A lone tryptophan sat among the helical residues of this site on a VRR-NUC domain-containing protein from an unclassified Campylobacter, in company with exposed leucines and several charged side chains. The binder was an antibody Fv. All structures and outcomes here were computed predictions, not measurements.

Target: MMNLKYRLPTEAEEQLAFISWLRLKNIPFNHTANERKTSVYQGRFLKRMGVARGFPDLTIFLPKKVLYVELKRKTGAKITDEQKKWVTLLDELEYAKAKICYGADEAIKFIQENI

Starting Fv: VH: EVQLQESGPSLVKPSQTLSLTCSVTGDSVTKNHWSWIRKFPGNKLEYMGYILVDGVKLYHPSLKSRISITRDTSKNQHYLQLSSVTTEDTATYYCANANYDYWGEGTLVTVSA VL: DIVLTQSPATLSVTPGDSVSLSCRASQSVYKNLHWYQQKSHESPRLLIKYVSKSLSGIPSRFSGSGSGTDFTLSINSVETEDFGMYFCQQSAGLHPTFGGGTKLEIK

Predicted starting complex, target first:
């Protein structure tokens, strides 16, 4: 006998769970909306204004460091070369750490390890 | 000072929807995160869900298909609905703030034919 | 979910005894571990938050310690009003969970 009613969470659902956890903990964060789909014309304008392709979606502010999280769903996620480059660069900064996290639970563990 | 009080029926028949109200005084229902918790016979406490300040709901996965938490700003109340109840949903139900330092008095709900 | 295992299930003591209640987590909860007291026909009462931080108005005979997966609530010189249930609760993960409780009863 099987219960197959539930599907795996989408990336947006995982992000909402993670953001909700941050709010419950009173941890300040910002969501950078880098992943909007747009026309080629609008994309060129945004690039000229300094929008960086692949920059992590979430920035988390702790008392002594900044954490960057690129949140993905648990399965079937695609990671672009730009995302990998940004996470590597940001993780090398003295006052920051960055990680690609698969699901809200992995993102929460990352935050907890760095409090 | 924040005070919380649960109200609703004490007896619900199997397959019906359990509906409870949490009345909030001393604070606005939209200015805090709120939670529902239940205590089963045998003293097991179970988190059920939250409603956050911005209206976002978090539910325990085991209840996700049956639970709804909502609020009404004009009455300064928040609500629990649990559908398709069985005798295994018999418990004392509490409302609380998200930090669990303010609790309601609790209300026993019995699910019986 | 993170499982919290409390031991012993029941602890029988004479007033004046000092006791320790154990809570073990199935994975690290760091310092996100809280203790509650619940007397008969009452709501749970938060005693200790974040392992060792007492709430205002909690008697100094209550103290907490531990980190990671192993935590202890200590009651130095139990008083008659201390008898009841004690629960630990974690807030480390997405869903809070509670331990099964320790009943503190008179011997």
């Amino acid at each position: 006998m099987m219960n197959l009613k539930y599907r795996l969470p989408t990336e947006a659902e995982e992000q909402l769970a993670f953001i909700s956890w941050l709010r419950l903990k009173n941890i300040p964060f910002n969501h950078t909306a880098n992943e909007r789909k747009t026309s080629v014309y609008q994309g060129r304008f945004l690039k000229r204004m300094g929008v960086a392709r692949g920059f992590p979606d979430l920035t988390i502010f702790l008392p002594k460091k900044v954490l960057y999280v690129e949140l993905k769903r648990k399965t079937g996620a695609k990671i672009t070369d730009e995302q990998k480059k940004w996470v590597t660069l940001l993780d090398e900064l003295e006052y920051a750490k960055a990680k690609i996290c698969y699901g809200a639970d992995e993102a929460i563990k990352f935050i907890q390890e760095n409090i | 000072e924040v005070q919380l009080q649960e109200s609703g029926p004490s007896l619900v028949k199997p397959s019906q929807t359990l509906s409870l109200t949490c009345s909030v005084t001393g604070d606005s229902v939209t200015k805090n995160h709120w939670s529902w918790i239940r205590k089963f016979p045998g003293n097991k406490l179970e988190y059920m869900g939250y409603i956050l300040v911005d209206g976002v709901k978090l539910y325990h996965p085991s209840l996700k298909s049956r639970i709804s938490i909502t609020r009404d700003t004009s009455k300064n109340q928040h609500y629990l609905q649990l559908s398709s109840v069985t005798t295994e949903d018999t418990a004392t139900y509490y409302c609380a703030n998200a930090n669990y330092d303010y609790w309601g008095e609790g209300t026993l709900v019995t699910v019986s034919a | 979910d993170i499982v919290l295992t409390q031991s012993p299930a029941t602890l029988s003591v004479t007033p004046g005894d000092s006791v320790s209640l154990s809570c073990r987590a199935s994975q690290s909860v760091y310092k996100n571990l809280h203790w509650y007291q619940q007397k008969s026909h009452e709501s749970p009462r938060l005693l200790i938050k974040y392992v060792s931080k007492s709430l205002s108005g909690i008697p100094s005979r209550f103290s907490g310690s531990g980190s990671g997966t192993d935590f202890t609530l200590s009651i130095n010189s139990v008083e008659t009003e201390d008898f009841g249930m004690y629960f630990c609760q974690q807030s480390a993960g997405l869903h809070p969970t509670f331990g099964g409780g320790t009943k503190l009863e008179i011997k």

Numbering is sequential along each chain. At the start, heavy-chain His33, Tyr50, Leu52 and Leu58 covered target Ser20 and Leu24, while heavy-chain Asp54 formed a salt bridge with target Arg23. The light chain hydrogen-bonded to target Trp21, Lys25 and Gln112. Each variant was built on and compared with the best design so far, called the reference.

## Variant 1

The variant combining heavy-chain L52F and L58M with light-chain Y30K and G93L was, as modelled, a far weaker binder. The original heavy-chain leucines had lain against target Ser20, light-chain Tyr30 against target Gln112 and Glu113, and the light-chain Gly93 backbone had bonded to target Trp21. No reliable complex emerged, and no single replacement could be blamed.

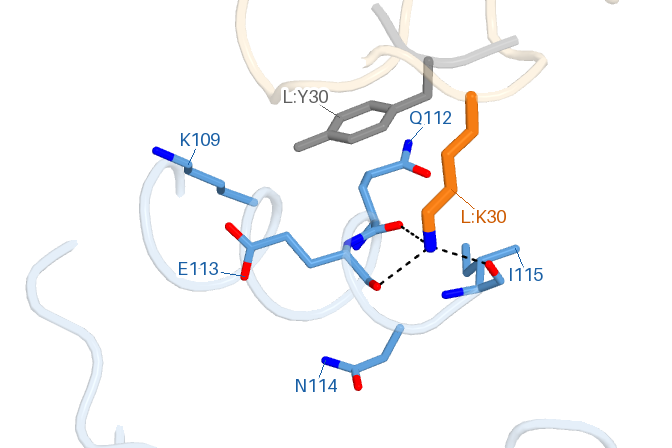
Light-chain Y30K near target Lys109, Gln112 and Glu113, with the old side chain gray, the new one orange and target residues blue. Throughout, dashed lines are the polar contacts of just the one model drawn; the description keeps to bonds found in a majority of the models.

## Variant 2

Light-chain Y30S was made alone, and predicted binding declined sharply. The Fv could no longer be placed with confidence. Serine kept a hydroxyl in CDR-L1 but lacked the ring, suggesting that target Gln112 and Glu113 needed a broad surface to rest against.

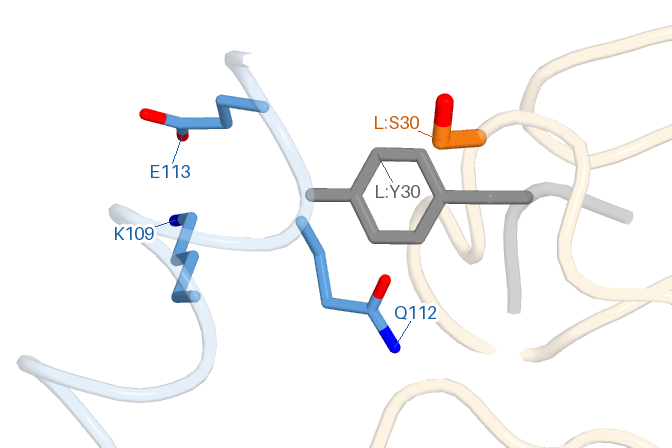
Light-chain Y30S beside target Lys109, Gln112 and Glu113.

## Variant 3

Introduced together, heavy-chain L52A and light-chain Y30H, N32L and S91G severely impaired predicted binding. The set shortened a heavy-chain contact with target Leu24 and removed the light-chain side chains that had hydrogen-bonded to target Lys25. Either loss, or the altered ring, might have mattered, but there was no trustworthy structure to inspect.

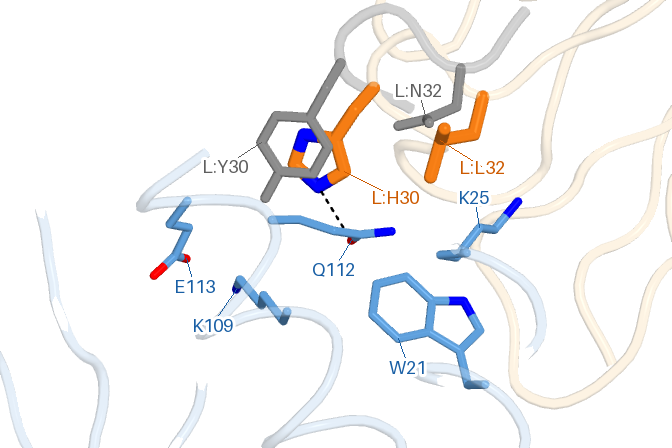
Light-chain Y30H and N32L with target Trp21, Lys25, Gln112 and Glu113.

## Variant 4

With heavy-chain L52T and A98L and light-chain Y30H and S91T, the modelled Fv appeared much weaker. Heavy-chain Ala98, in CDR-H3, had only grazed target Leu24, whereas the other replacements altered established contacts. The complex was too uncertain to interpret.

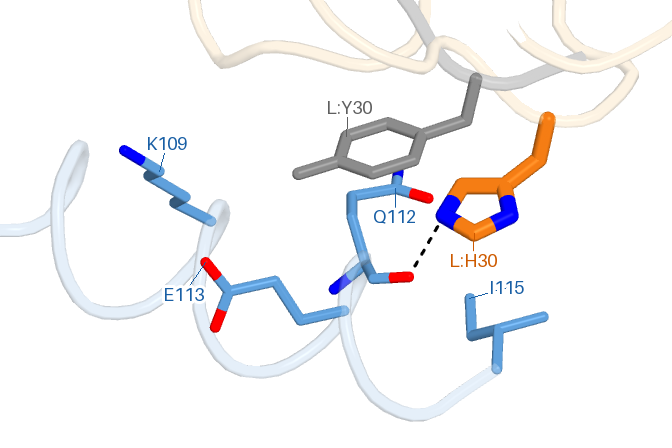
Light-chain Y30H near target Lys109, Gln112 and Glu113.

## Variant 5

Light-chain S91R was made in CDR-L3, and predicted binding stayed about the same. Serine had bonded to target Lys25 through both backbone and side chain; arginine kept the backbone bond but brought a like charge close. New hydrogen bonds from heavy-chain His33 to target Asn26 and the Arg23 backbone may have compensated. The starting design remained the reference.

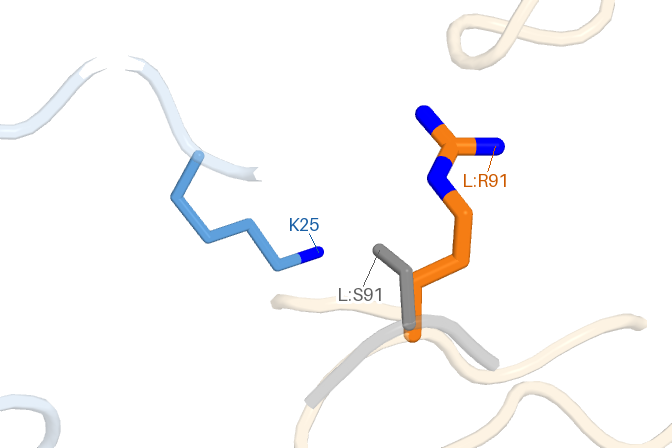
Light-chain S91R beside target Lys25.

## Variant 6

Introducing light-chain G93K improved predicted binding. In CDR-L3, glycine's backbone bond to target Trp21 gave way to a salt bridge with target Asp105, while light-chain Leu94 left target Ile108 and met Ser20. Reaching a carboxylate with a long, positive side chain plausibly supplied the gain. This variant became the reference.

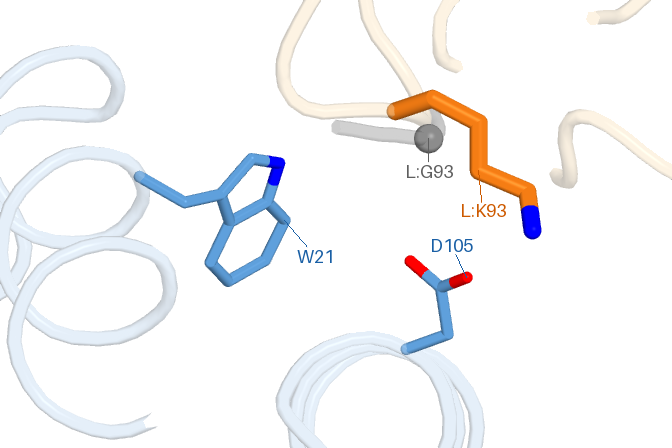
Light-chain G93K with target Trp21 and Asp105.

## Variant 7

The light-chain N32S variant was computed to bind far more weakly. In CDR-L1, the asparagine amide had hydrogen-bonded to target Lys25 and Gln112, linking separate stretches of the site. Serine was probably too short to do so, although no dependable complex was available to confirm this.

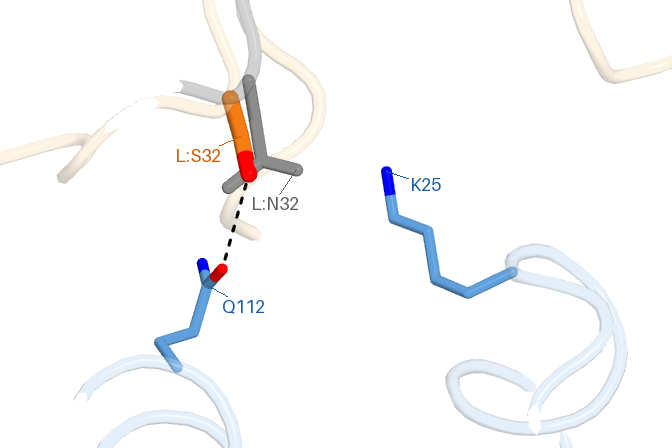
Light-chain N32S with target Lys25 and Gln112.

## Variant 8

Heavy-chain L58I was made in CDR-H2, with essentially no change in predicted binding. Isoleucine rested on target Ser20 as leucine had, consistent with their similar size and hydrophobicity. The reference kept leucine.

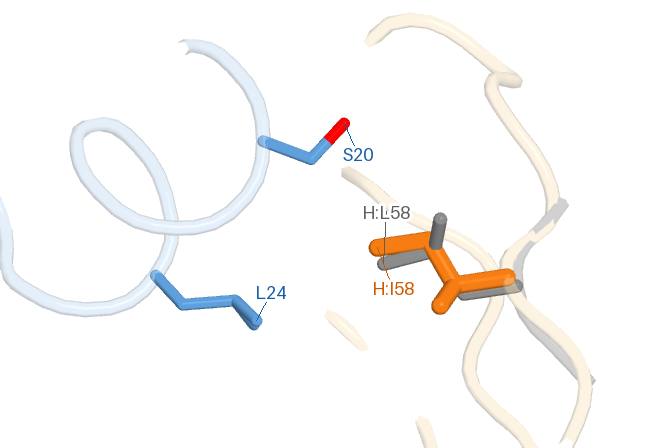
Heavy-chain L58I near target Ser20 and Leu24.

## Variant 9

Placed in the reference, light-chain N32Y impaired predicted binding. Tyrosine leaned on target Gln112 but made none of asparagine's hydrogen bonds, and bulk apparently substituted poorly for them. Elsewhere, heavy-chain Asp54 settled against target Arg23, and heavy-chain Val56 lost touch with target Leu16.

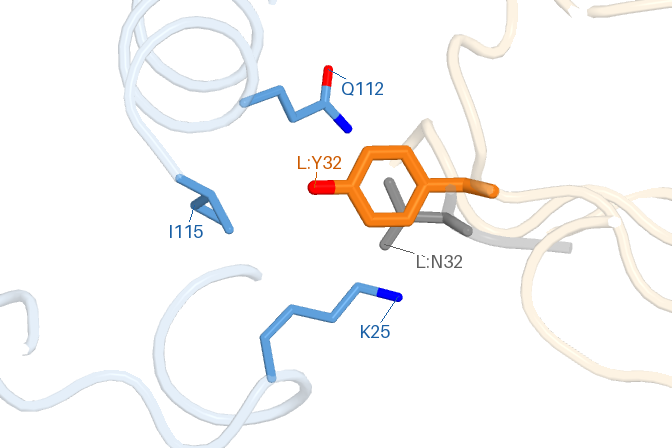
Light-chain N32Y with target Lys25, Gln112 and Ile115.

## Variant 10

Modelled with the target, the light-chain S91Q variant seemed a far weaker binder. Glutamine retained only the backbone bond to target Lys25, and heavy-chain Val56 parted from target Leu16. Arginine had lost the same side-chain bond without penalty in the earlier reference, so these contacts did not fully explain the drop.

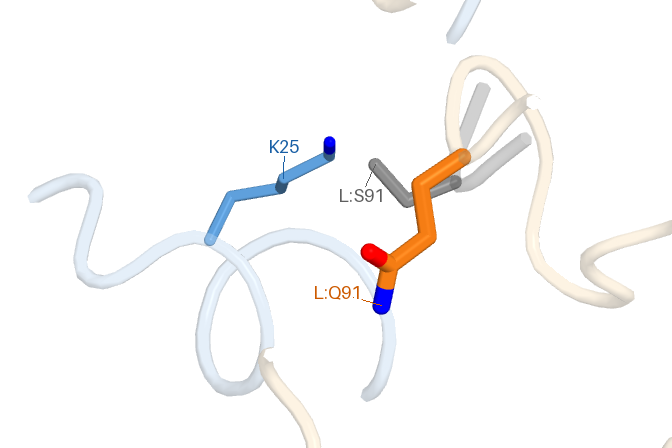
Light-chain S91Q beside target Lys25.

## Variant 11

Light-chain K93Y came next, and predicted binding improved. The salt bridge to target Asp105 was exchanged for contact with target Ile108 and Lys109. An aromatic ring can cover both an isoleucine and the hydrocarbon stem of a lysine, which perhaps outweighed the charge pair. This variant became the reference.

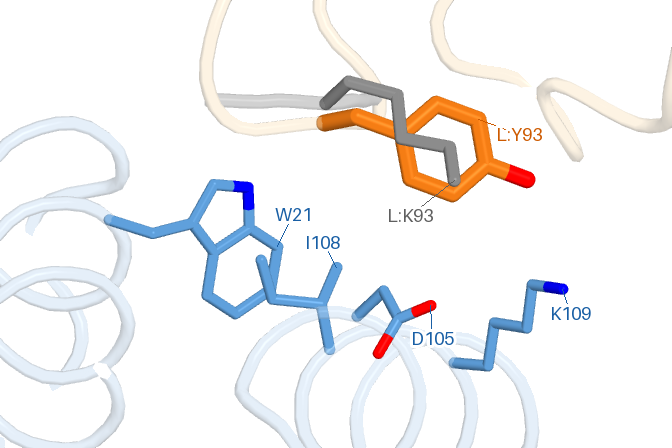
Light-chain K93Y among target Trp21, Asp105, Ile108 and Lys109.

## Variant 12

On its own, light-chain Y30K greatly impaired predicted binding. The ring that had lain on target Gln112 and Glu113 was gone, and no convincing arrangement was found. Lysine might have paired with the glutamate, but, as with serine, losing the flat surface seemed to dominate.

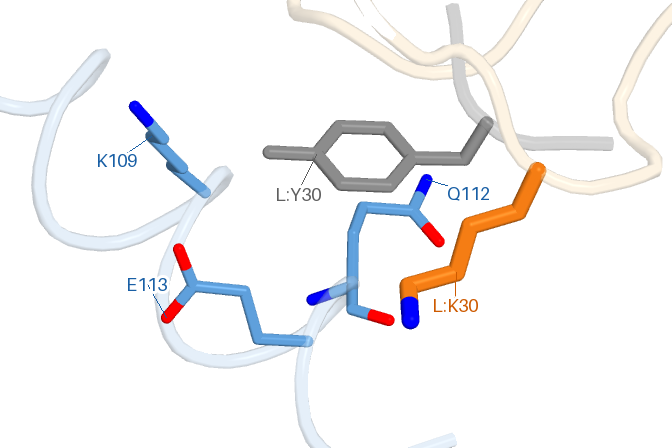
Light-chain Y30K beside target Lys109, Gln112 and Glu113.

## Variant 13

The variant carrying heavy-chain L52F and L58I with light-chain Y30F and V51I was modelled as a stronger binder, and became the reference. Heavy-chain Phe52 kept target Ser20 and Leu24 and added Arg23. Light-chain Phe30 kept target Gln112 and Glu113 and added Lys109, so the tyrosine hydroxyl appeared dispensable.

Heavy-chain Ile58 touched only target Ser20, where leucine had by then also reached Leu24. Light-chain position 51, in CDR-L2, made no lasting contact before or after. Meanwhile, light-chain Tyr93 gained target Asp105, and heavy-chain His33 released target Arg23 and Leu24. Broader aromatic coverage was a plausible cause, but no replacement could be credited individually.

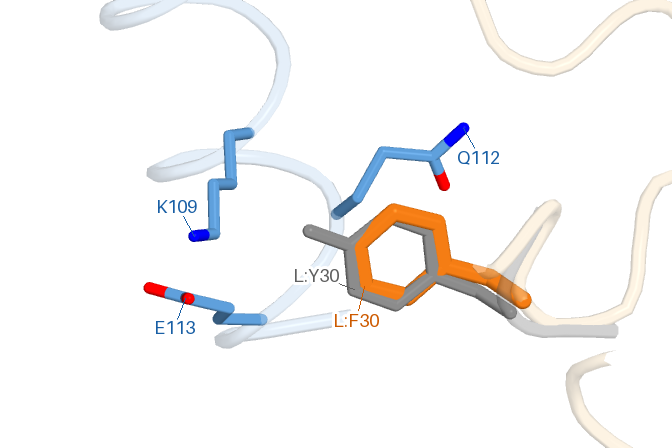
Light-chain Y30F with target Lys109, Gln112 and Glu113.

## Variant 14

Heavy-chain I58N was made, and the predicted outcome was a steep decline. Unlike isoleucine on target Ser20, asparagine found no stable partner. Heavy-chain His33 regained target Leu24, but heavy-chain Phe52 and Val56 and light-chain Leu94 lost target Arg23, Leu16 and Ser20, respectively. A hydrophobic residue here probably supported its neighbours as well.

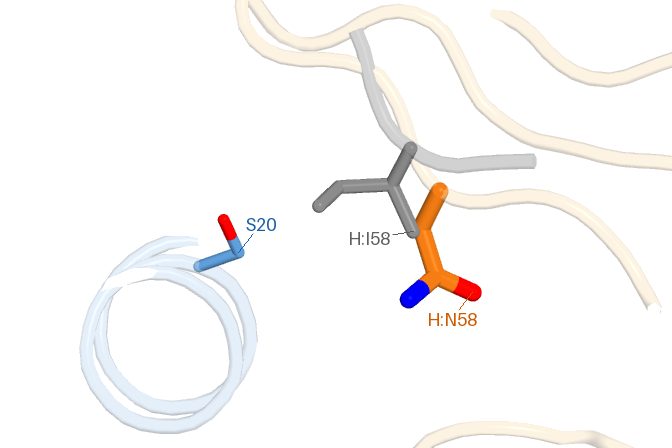
Heavy-chain I58N near target Ser20.

## Variant 15

Introduced into CDR-L3, light-chain L94S strongly impaired predicted binding. Leucine had nestled against target Ala17, Ser20 and Trp21; serine instead hydrogen-bonded to target Asp105. The Fv shifted, separating heavy-chain Phe52 from target Arg23 and light-chain Tyr93 from target Ile108. The polar bonds apparently could not repay the lost nonpolar burial.

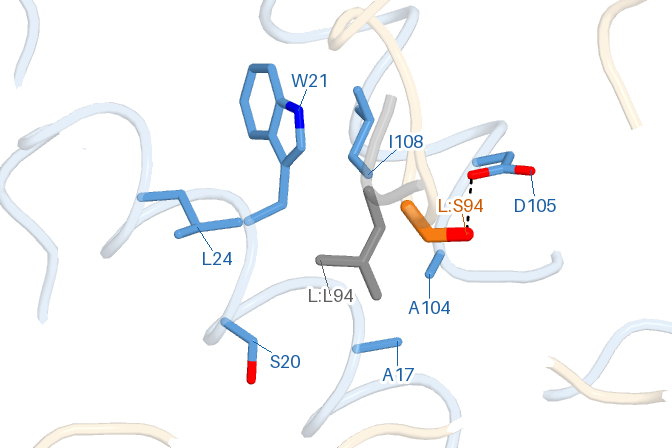
Light-chain L94S among target Ala17, Ser20, Trp21 and Asp105.

## What the predictions favored

Variant 13 was the best overall, predicted to bind far better than the start. It carried heavy-chain L52F and L58I and light-chain Y30F, V51I and G93Y.

Final Fv: VH: EVQLQESGPSLVKPSQTLSLTCSVTGDSVTKNHWSWIRKFPGNKLEYMGYIFVDGVKIYHPSLKSRISITRDTSKNQHYLQLSSVTTEDTATYYCANANYDYWGEGTLVTVSA VL: DIVLTQSPATLSVTPGDSVSLSCRASQSVFKNLHWYQQKSHESPRLLIKYISKSLSGIPSRFSGSGSGTDFTLSINSVETEDFGMYFCQQSAYLHPTFGGGTKLEIK

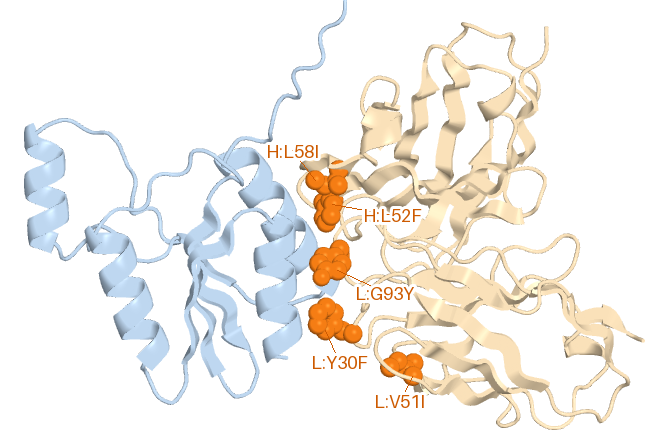
The final complex, with the target pale blue, the binder pale orange and side chains differing from the start as orange spheres.

On the heavy chain, the predictions favored a hydrophobic cover for target Leu16, Ser20 and Leu24, supplied by Tyr50, Phe52, Val56 and leucine or isoleucine at 58. Heavy-chain Asp54 paired with target Arg23, although positions 50, 54 and 56 were never varied.

On the light chain, they favored phenylalanine or tyrosine at 30 against target Gln112 and Glu113, with Asn32 and Ser91 hydrogen-bonding to target Lys25. They also favored light-chain Tyr93 over target Ile108 and light-chain Leu94 beside target Trp21.

The choices to avoid were asparagine at heavy-chain 58 and, on the light chain, serine or lysine at 30, serine or tyrosine at 32, glutamine at 91 and serine at 94. Even beside charged target residues, the predictions tended to prefer a well-seated ring to a complementary charge.